# Mutations of a minibinder at the surface of a streptococcal GNAT acetyltransferase

The site on this GNAT-family acetyltransferase from Streptococcus posed a mixed chemical problem: exposed backbone groups and charged side chains, which need polar partners, lay close to nonpolar side chains, which favor burial. An 84-residue minibinder had to accommodate both. All structures and binding effects described here were predicted by computation, and none was measured in a laboratory.

Target sequence: MTRNSIRNWVASYTNPNYYKWAICLKEDPEHVIGDISIVEMNESDSSCEIGYILGKNYWGRGMMTEALKAVLDFCFTQVGFQKARARYASLNPASGRVMEKAGMSYLKTITNGVERKDYVADLIYYQISREDR

Starting binder sequence: DRPRLRAIIARAAAEVLAEEGLDGRYRVKAIIFRGDPDGAIFFSVHLIDRARGNFRLVPGRAPSVDELFDQVERTLREFLRAQR

This is the structural model for those sequences.
């Protein structure tokens, strides 16, 4: 099981302006289980923000953690970013566990950072620097 | 400091694009760089490739700040000539 989870995820490079990958199971390659991308680059401090979409059925399953680790490695070894950030809404705590398992540390919370018609949630940020790896 | 290092990389990239006659095809979208513990500078020049409608990542490494301009030129020139 553990060896096969790494071999079963798929990423593809499809966005001409930023890096984006689709995550698929090997046994069901037409069914996207999530995606992960670099959604923002900041040249002044060589930092980036990573975004991913995690469905409830797929949270905390190791494959998204492995995908995040691979993207972080790409950021630091191929692009040269000094820092990478990620964030999630407080209603999705599984995203925080993914970030922690990938080696990221809590950075800050923006209280009520998500405001929608019928609900409000906090935005929770995690960060990792090149030096922390 | 970071603004000075970025300016060195940007200037070297602009000169090579002009020398190769490719400043109409490629445009510098972003420059990402960091200093490594050994004093080397890792850099990547992100180009918009107007002919392909995508961007290209051109990474490289200079042994020191003193060699940064020349190393950016060599790295980018090698990349551009490989596209011909």
């Amino acid at each position: 099981m553990t060896r096969n989870s790494i071999r079963n995820w798929v990423a593809s490079y499809t966005n001409p302006n930023y890096y984006k990958w689709a995550i698929c199971l090997k046994e069901d390659p037409e069914h996207v289980i999530g995606d992960i991308s670099i959604v923002e680059m900041n040249e002044s401090d060589s930092s980036c923000e990573i975004g991913y979409i995690l469905g409830k059925n797929y949270w905390g399953r190791g494959m998204m953690t492995e995908a995040l680790k691979a993207v972080l490695d790409f950021c630091f070894t191929q692009v040269g970013f000094q820092k990478a950030r990620a964030r999630y809404a407080s209603l999705n705590p599984a995203s925080g566990r993914v970030m922690e398992k990938a080696g990221m540390s809590y950075l800050k919370t923006i209280t009520n950072g998500v405001e929608r018609k019928d609900y409000v949630a906090d935005l929770i940020y995690y960060q990792i620097s090149r030096e922390d790896r | 400091d970071r603004p000075r290092l970025r300016a060195i990389i940007a200037r070297a990239a602009a000169e090579v694009l002009a020398e190769e006659g490719l400043d109409g095809r490629y445009r510098v979208k972003a420059i990402i760089f960091r200093g490594d513990p050994d004093g080397a500078i890792f850099f990547s020049v992100h180009l918009i490739d107007r002919a392909r409608g995508n961007f290209r990542l051109v990474p490289g490494r200079a042994p020191s700040v003193d060699e940064l301009f020349d190393q950016v030129e060599r790295t980018l020139r090698e990349f551009l000539r490989a596209q011909r």

In the starting model, the binder's first strand made backbone hydrogen bonds to target E43 and S46, and its first helix brought arginines to the same region. The second strand lay against target M41 and Q78 to G80, while the third reached target P16, Y18 and Y19. All mutations were in the binder. Each mutant was compared with the parent sequence, meaning the best design up to that point.

## F42→L and H46→F

On the second strand, binder F42 packed against target Q78, V79 and G80, and binder H46 against target Y19 and M41. With leucine and phenylalanine in their places, the modelled interaction got stronger, and this mutant became the parent sequence.

L42 kept the old contacts and added target T77, while F46 settled against target M41, V79 and F81. A nonpolar ring probably suited that hydrophobic patch better than histidine did, although the two mutations were not tested separately.

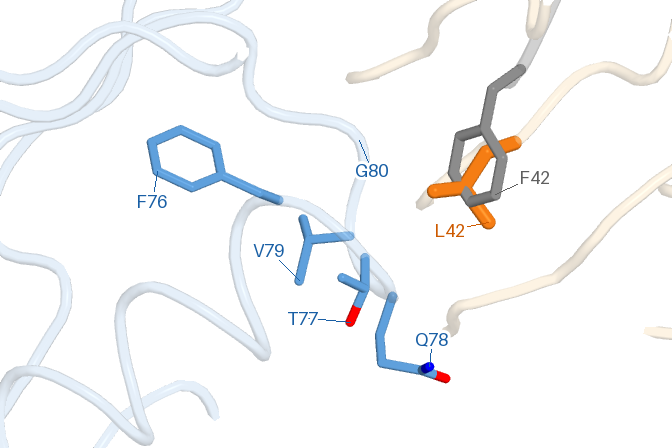
F42→L beside target F76 to G80, with the old side chain in gray, the new one in orange and target residues in blue. These views use one predicted model apiece and draw its polar contacts as dashes; the text goes by what most predictions agree on, which may be fewer bonds.

## F33→S and L42→S

Binder F33 hydrogen-bonded through its backbone to target S46, and binder L42 covered target T77 to G80. Serine at both positions made the modelled interaction much weaker, and the mutant was discarded.

No reliable binding arrangement emerged. Serine can make the same backbone bond, so lost nonpolar bulk, at the interface or within the binder's fold, was the likelier cause.

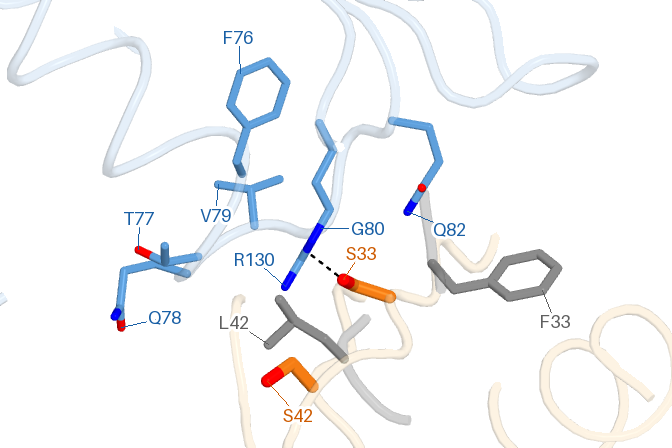
L42→S and F33→S with target F76 to G80, Q82 and R130.

## R34→S and R56→K

Binder R34 hydrogen-bonded to the backbone of target F76 and packed on target Q82 and R130, close to the latter's positive charge. Binder R56 had no persistent contact. The modelled interaction was essentially unchanged in the mutant, so the parent sequence stayed.

S34 bonded to the backbone of target G80 and touched G80 and R130, binder D36 gained a salt bridge to target R130, and K56 made no lasting contact. The new polar contacts and reduced repulsion may have offset the loss of the arginine's interactions.

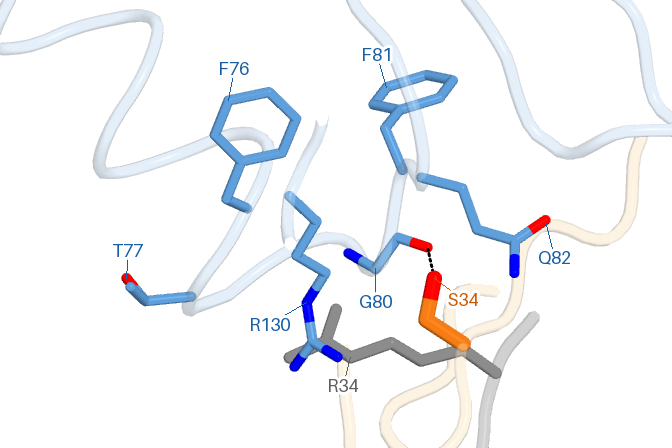
R34→S near target F76, G80, Q82 and R130.

## R34→P

Proline alone replaced binder R34, the first-strand residue that reached target F76, Q82 and R130. A far weaker modelled interaction resulted, and the mutation was dropped.

The complex could not be placed with confidence. Since serine had been tolerated here, the likely problem was proline's constrained backbone and missing amide hydrogen, which could distort the strand just where the preceding residue bonded to target S46.

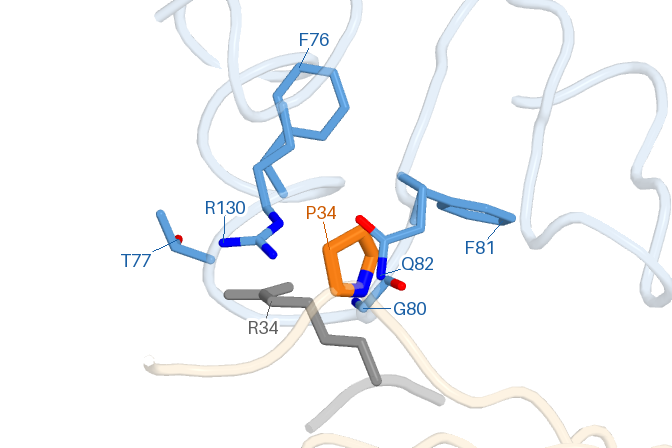
R34→P laid onto the parent's pose, with target F76, G80, Q82 and R130.

## F55→R

In the parent sequence, binder F55 on the third strand only grazed target N17, Y18 and Y19. Arginine left the modelled interaction about as strong as before and was not adopted.

R55 packed against target P16, and binder R34 gained a hydrogen bond to the backbone of target F81. The aromatic ring had apparently contributed little that arginine's long side chain could not replace.

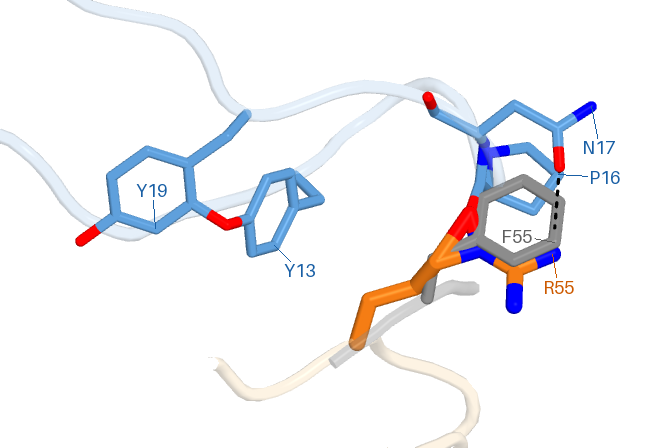
F55→R beside target Y13, P16, N17 and Y19.

## R34→D

This mutation reversed the charge of binder R34, which bonded to the backbone of target F76 and lay against target Q82 and R130. The modelled interaction got weaker, and arginine was retained.

D34 formed a salt bridge with target R130. However, binder R2 lost its hydrogen bonds to the backbone of target E43 and S44, and binder I32 lost contact with target S46. The new ion pair may have shifted the binder at the expense of those contacts.

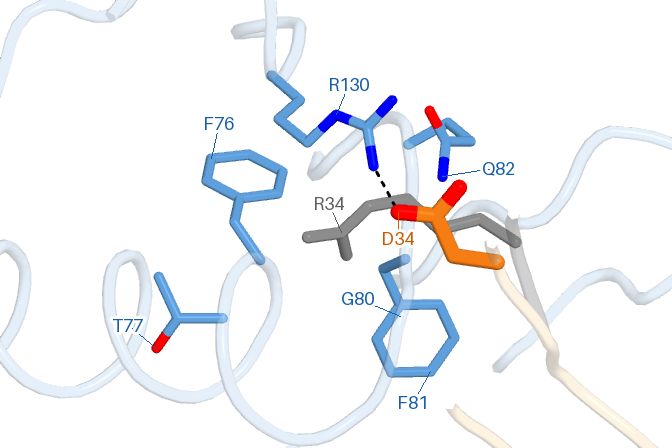
R34→D with target F76, G80, Q82 and R130.

## F46→L and N54→L

Binder F46 rested on target M41, V79 and F81, whereas binder N54 had no stable partner. With leucine at both sites, the modelled interaction weakened sharply, and neither mutation was kept.

L46 held no steady contact, and L54 merely brushed target A11 and Y13. Gains elsewhere did not compensate: binder R2 packed on target D45, binder R34 bonded to the backbone of target F81, and binder D36 paired with target R130. Leucine may have lacked the reach to cover the hydrophobic patch, though L54 could also have contributed.

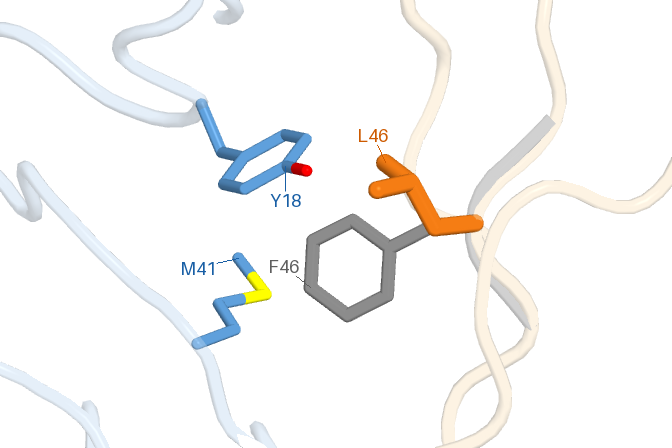
F46→L near target Y18 and M41, with the old binder laid onto the new pose.

## A30→S and F46→Y

Binder A30 packed on target M41 and E43, near the contact of binder F46 with target M41, V79 and F81. Adding a hydroxyl group to each gave a much weaker modelled interaction, and the parent sequence was retained.

S30 scarcely reached target E43. Y46 touched target Y18 and M41 but no longer V79 or F81, and binder L57 lost its packing on target F74. Either hydroxyl may have been costly to bury against this largely nonpolar surface.

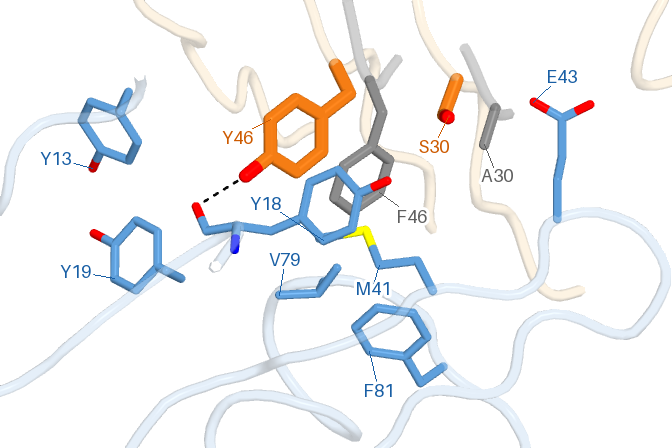
F46→Y and A30→S with target Y18, M41, E43, V79 and F81.

## I32→N

Binder I32 sat centrally on the first strand, touching target E43, S46, V79, G80 and F81. Asparagine weakened the modelled interaction greatly and was rejected.

The mutant had no well-defined position on the target. Asparagine is close to isoleucine in size, but it is polar and lacks the β-branching that favors strands, so both packing and strand geometry may have suffered.

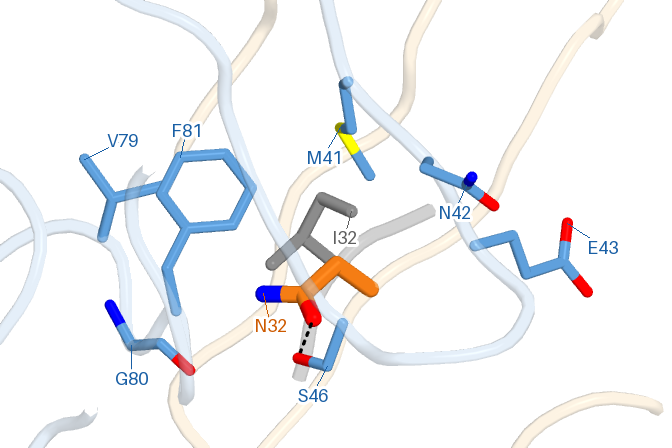
I32→N among target E43, S46, V79, G80 and F81.

## L42→Y and F79→N

Binder L42 lay against target T77 to G80, while binder F79, in the second helix, had no consistent target contact. The modelled interaction became far weaker, and both mutations were set aside.

Y42 made no sustained contact, and binder N79 hydrogen-bonded to target N17. Binder R2 lost its bonds to the backbone of target E43 and S44, and binder F33 its bond to target S46. These changes suggested a displaced binder. Phenylalanine had fitted at position 42, so the added hydroxyl was one possible cause, and disruption of the binder's core by N79 was another.

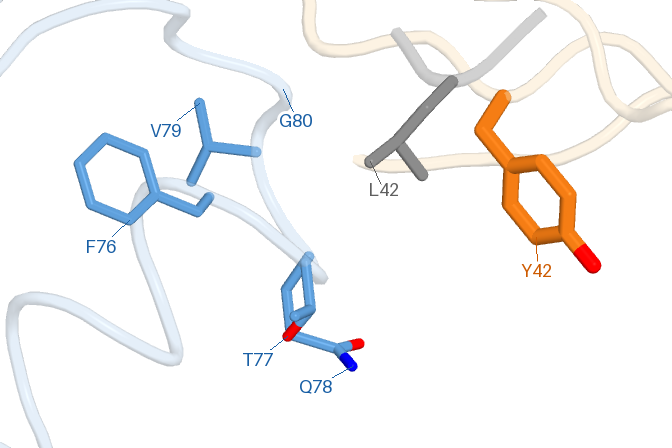
L42→Y beside target F76 to G80.

## L42→H

Histidine was introduced on its own at binder L42, which packed on target T77, Q78, V79 and G80. The mutant's modelled interaction was weaker, so leucine stayed.

H42 made only glancing contact with target T77, Q78 and V79. Both leucine and phenylalanine had packed here, which suggested a preference for a nonpolar side chain over a polar ring.

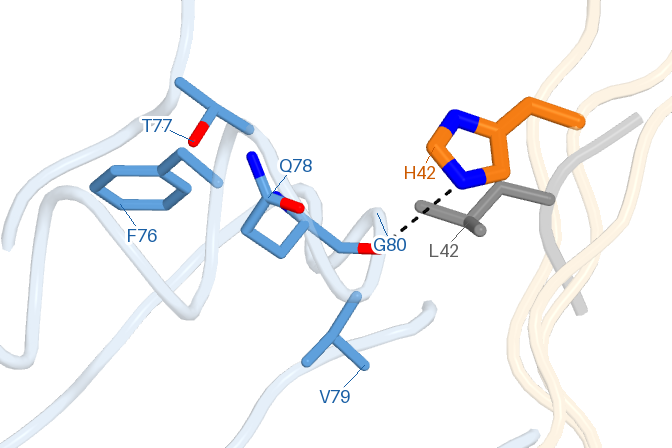
L42→H with target F76 to G80.

## R6→P and F46→Y

Binder R6 formed a salt bridge from the first helix to target E43, and binder F46 contacted target M41, V79 and F81. Together, the mutations left the modelled interaction much weaker, and they were not carried forward.

No dependable complex was predicted. Proline removed the charge and could have disturbed the helix, while tyrosine again brought a hydroxyl to the hydrophobic patch. Their separate effects remained unknown.

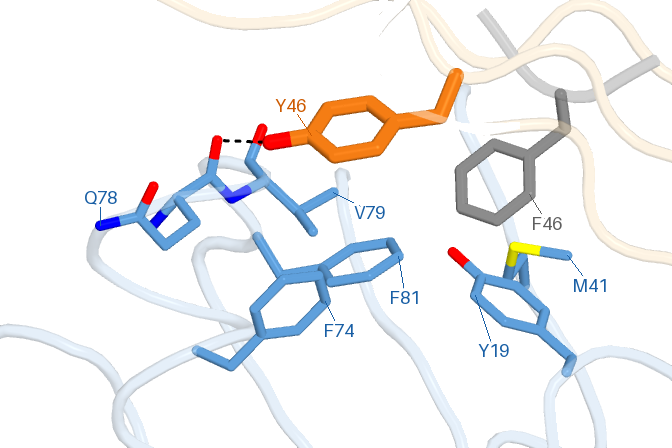
F46→Y near target Y19, M41, F74, V79 and F81.

## I32→H and S44→T

Binder I32 packed on target E43, S46 and V79 to F81. Binder S44 touched target V79 and hydrogen-bonded to its backbone. The modelled interaction was far weaker in this mutant, and the parent sequence stood.

The binder found no convincing placement. Histidine, like asparagine, put polar atoms at position 32. Threonine retained a hydroxyl, but its extra methyl group may have crowded target V79.

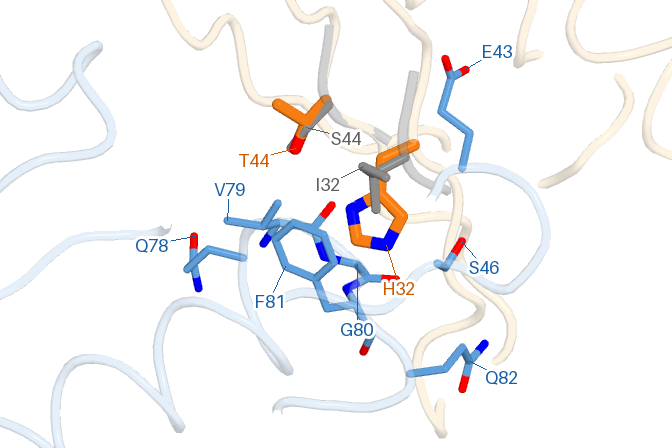
I32→H and S44→T laid onto the parent's pose, with target E43, S46 and Q78 to Q82.

## S44→N and F55→Q

Binder S44 bonded to the backbone of target V79, and binder F55 lightly touched target N17 to Y19. With amide side chains at both positions, the modelled interaction weakened severely, and the pair was discarded.

The binding arrangement was left uncertain. Because position 55 had tolerated arginine, suspicion fell mainly on N44, which may have been too large for the serine's close contact. Neither mutation was tested alone.

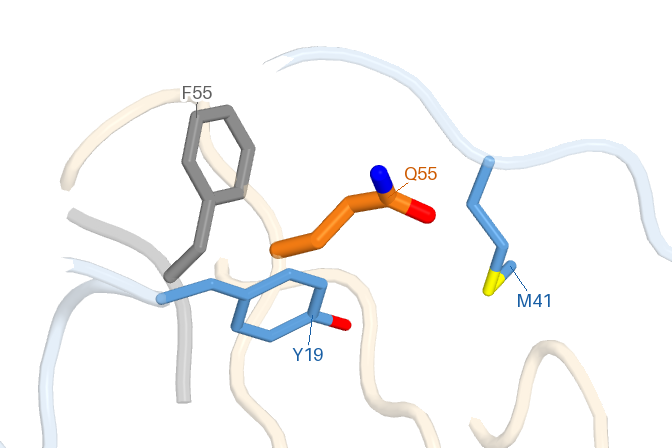
F55→Q with target Y19 and M41.

## K29→I

Binder K29, on the first strand, made only marginal contact with target E43. Isoleucine produced a weaker modelled interaction and was not kept.

I29 packed on target Y18, so the contacts alone did not explain the decline. Losing a positive charge near the target's glutamate was one possibility.

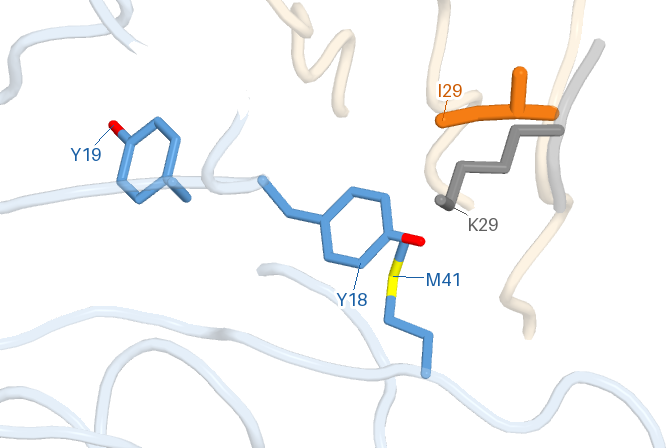
K29→I near target Y18, Y19 and M41.

## R6→S and I32→L

Binder R6 was paired with target E43, and binder I32 packed on target E43, S46 and V79 to F81. The modelled interaction got much weaker, leaving the parent sequence in place.

No trustworthy pose was obtained. Serine could not form the salt bridge, and leucine kept isoleucine's nonpolar character while altering its branching. Shape may therefore have mattered at position 32, but the lost charge could also have explained the result.

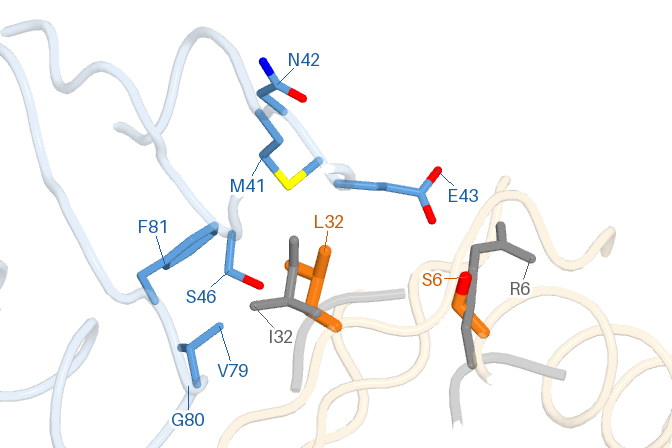
I32→L and R6→S laid onto the parent's pose, with target M41, E43, S46, V79 and F81.

## R56→F

Binder R56, on the third strand, had no lasting contact with the target. Changing it to phenylalanine made the modelled interaction weaker, and the mutation was rejected.

F56 also lacked a steady partner, so direct contacts offered no explanation. Lysine had been tolerated here alongside R34→S, consistent with a preference for a charged or polar residue.

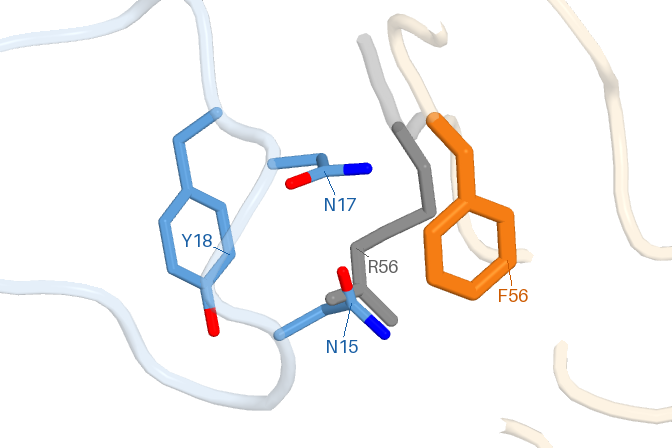
R56→F with target N15, N17 and Y18.

## A30→L and F55→L

Binder A30 touched target M41 and E43, and binder F55 skimmed target N17 to Y19. Leucine at both positions strengthened the modelled interaction, and the mutant became the parent sequence.

L30 packed on the same target residues as alanine, and L55 packed on target P16. Binder R34 gained a bond to the backbone of target F81 and binder D36 a salt bridge to target R130, while binder I32 lost contact with target E43. All the gains at 34, 36 and 55 had appeared in mutants that did not improve. Fuller burial of target M41 by L30 was thus a plausible explanation, though untested in isolation.

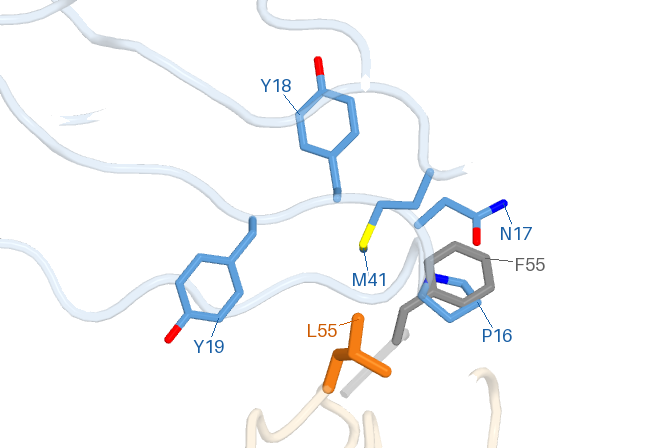
F55→L beside target P16 to Y19 and M41.

## I31→F

Binder I31 contacted target E43 through a backbone hydrogen bond. With phenylalanine, the modelled interaction grew stronger, and the mutation was carried forward.

F31 preserved that bond and also packed against target E43. The larger side chain probably added contact area without disturbing the strand's backbone pairing.

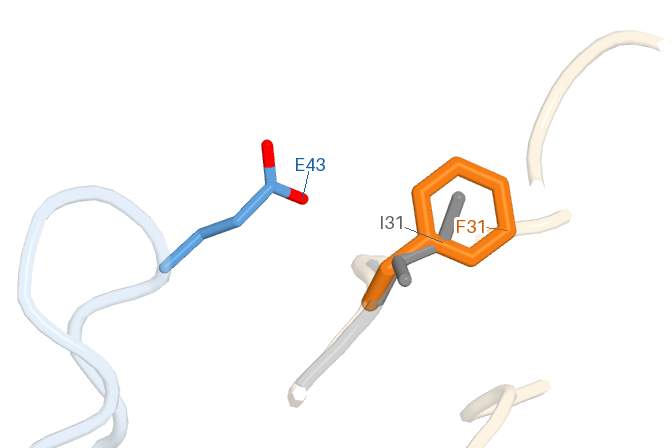
I31→F with target E43.

## The resulting design

The best design overall combined A30→L, I31→F, F42→L, H46→F and F55→L. Its modelled interaction was much stronger than that of the starting binder, and its interface was predicted with confidence.

Final binder sequence: DRPRLRAIIARAAAEVLAEEGLDGRYRVKLFIFRGDPDGAILFSVFLIDRARGNLRLVPGRAPSVDELFDQVERTLREFLRAQR

In this model, binder K29 hydrogen-bonded to target N17 and the backbone of target P16. Binder G53 and N54 bonded to the backbones of target N15 and V10, respectively, and binder L57 packed on target Y19, F74 and V79.

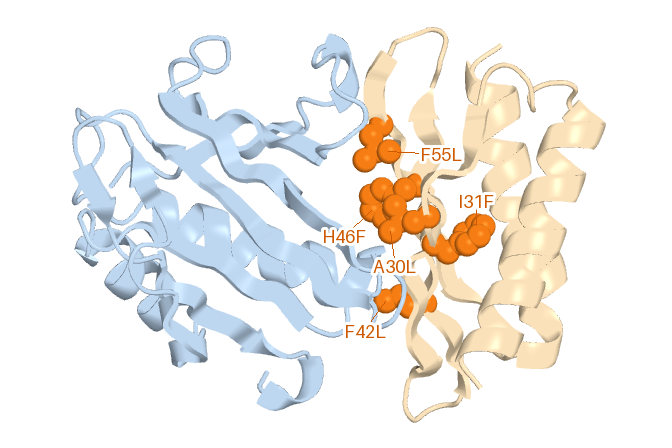
The whole final complex, with the target in pale blue, the binder in pale orange and side chains that differ from the start as orange spheres.

## What the predictions favored at this site

The predictions favored an intact first strand, bonded through the backbone of binder positions 31 and 33 to target E43 and S46, with nonpolar side chains around it. On the binder, these were isoleucine at 32 against target V79 to F81, phenylalanine at 46 against target M41 and V79, and leucine at 42 against target T77, Q78 and G80. Phenylalanine at 31 added packing on target E43, while leucines at 30 and 55, supported only as a pair, covered target M41 and P16.

The favored design also kept specific polar groups: the small hydroxyl of binder S44 at the backbone of target V79, binder R2 and R6 around target E43, binder D36 opposite target R130, and positive charges at binder positions 29 and 56.

The predictions disfavored polar side chains at binder positions 32 and 42, and proline or aspartate at 34. Evidence against replacing binder R6, enlarging binder S44, or placing tyrosine or leucine at 46 came only from double mutants. Neither a new salt bridge nor added hydrophobicity reliably strengthened the modelled interaction; the gains came from nonpolar side chains that fitted the surface while the central hydrogen bonds stayed in place.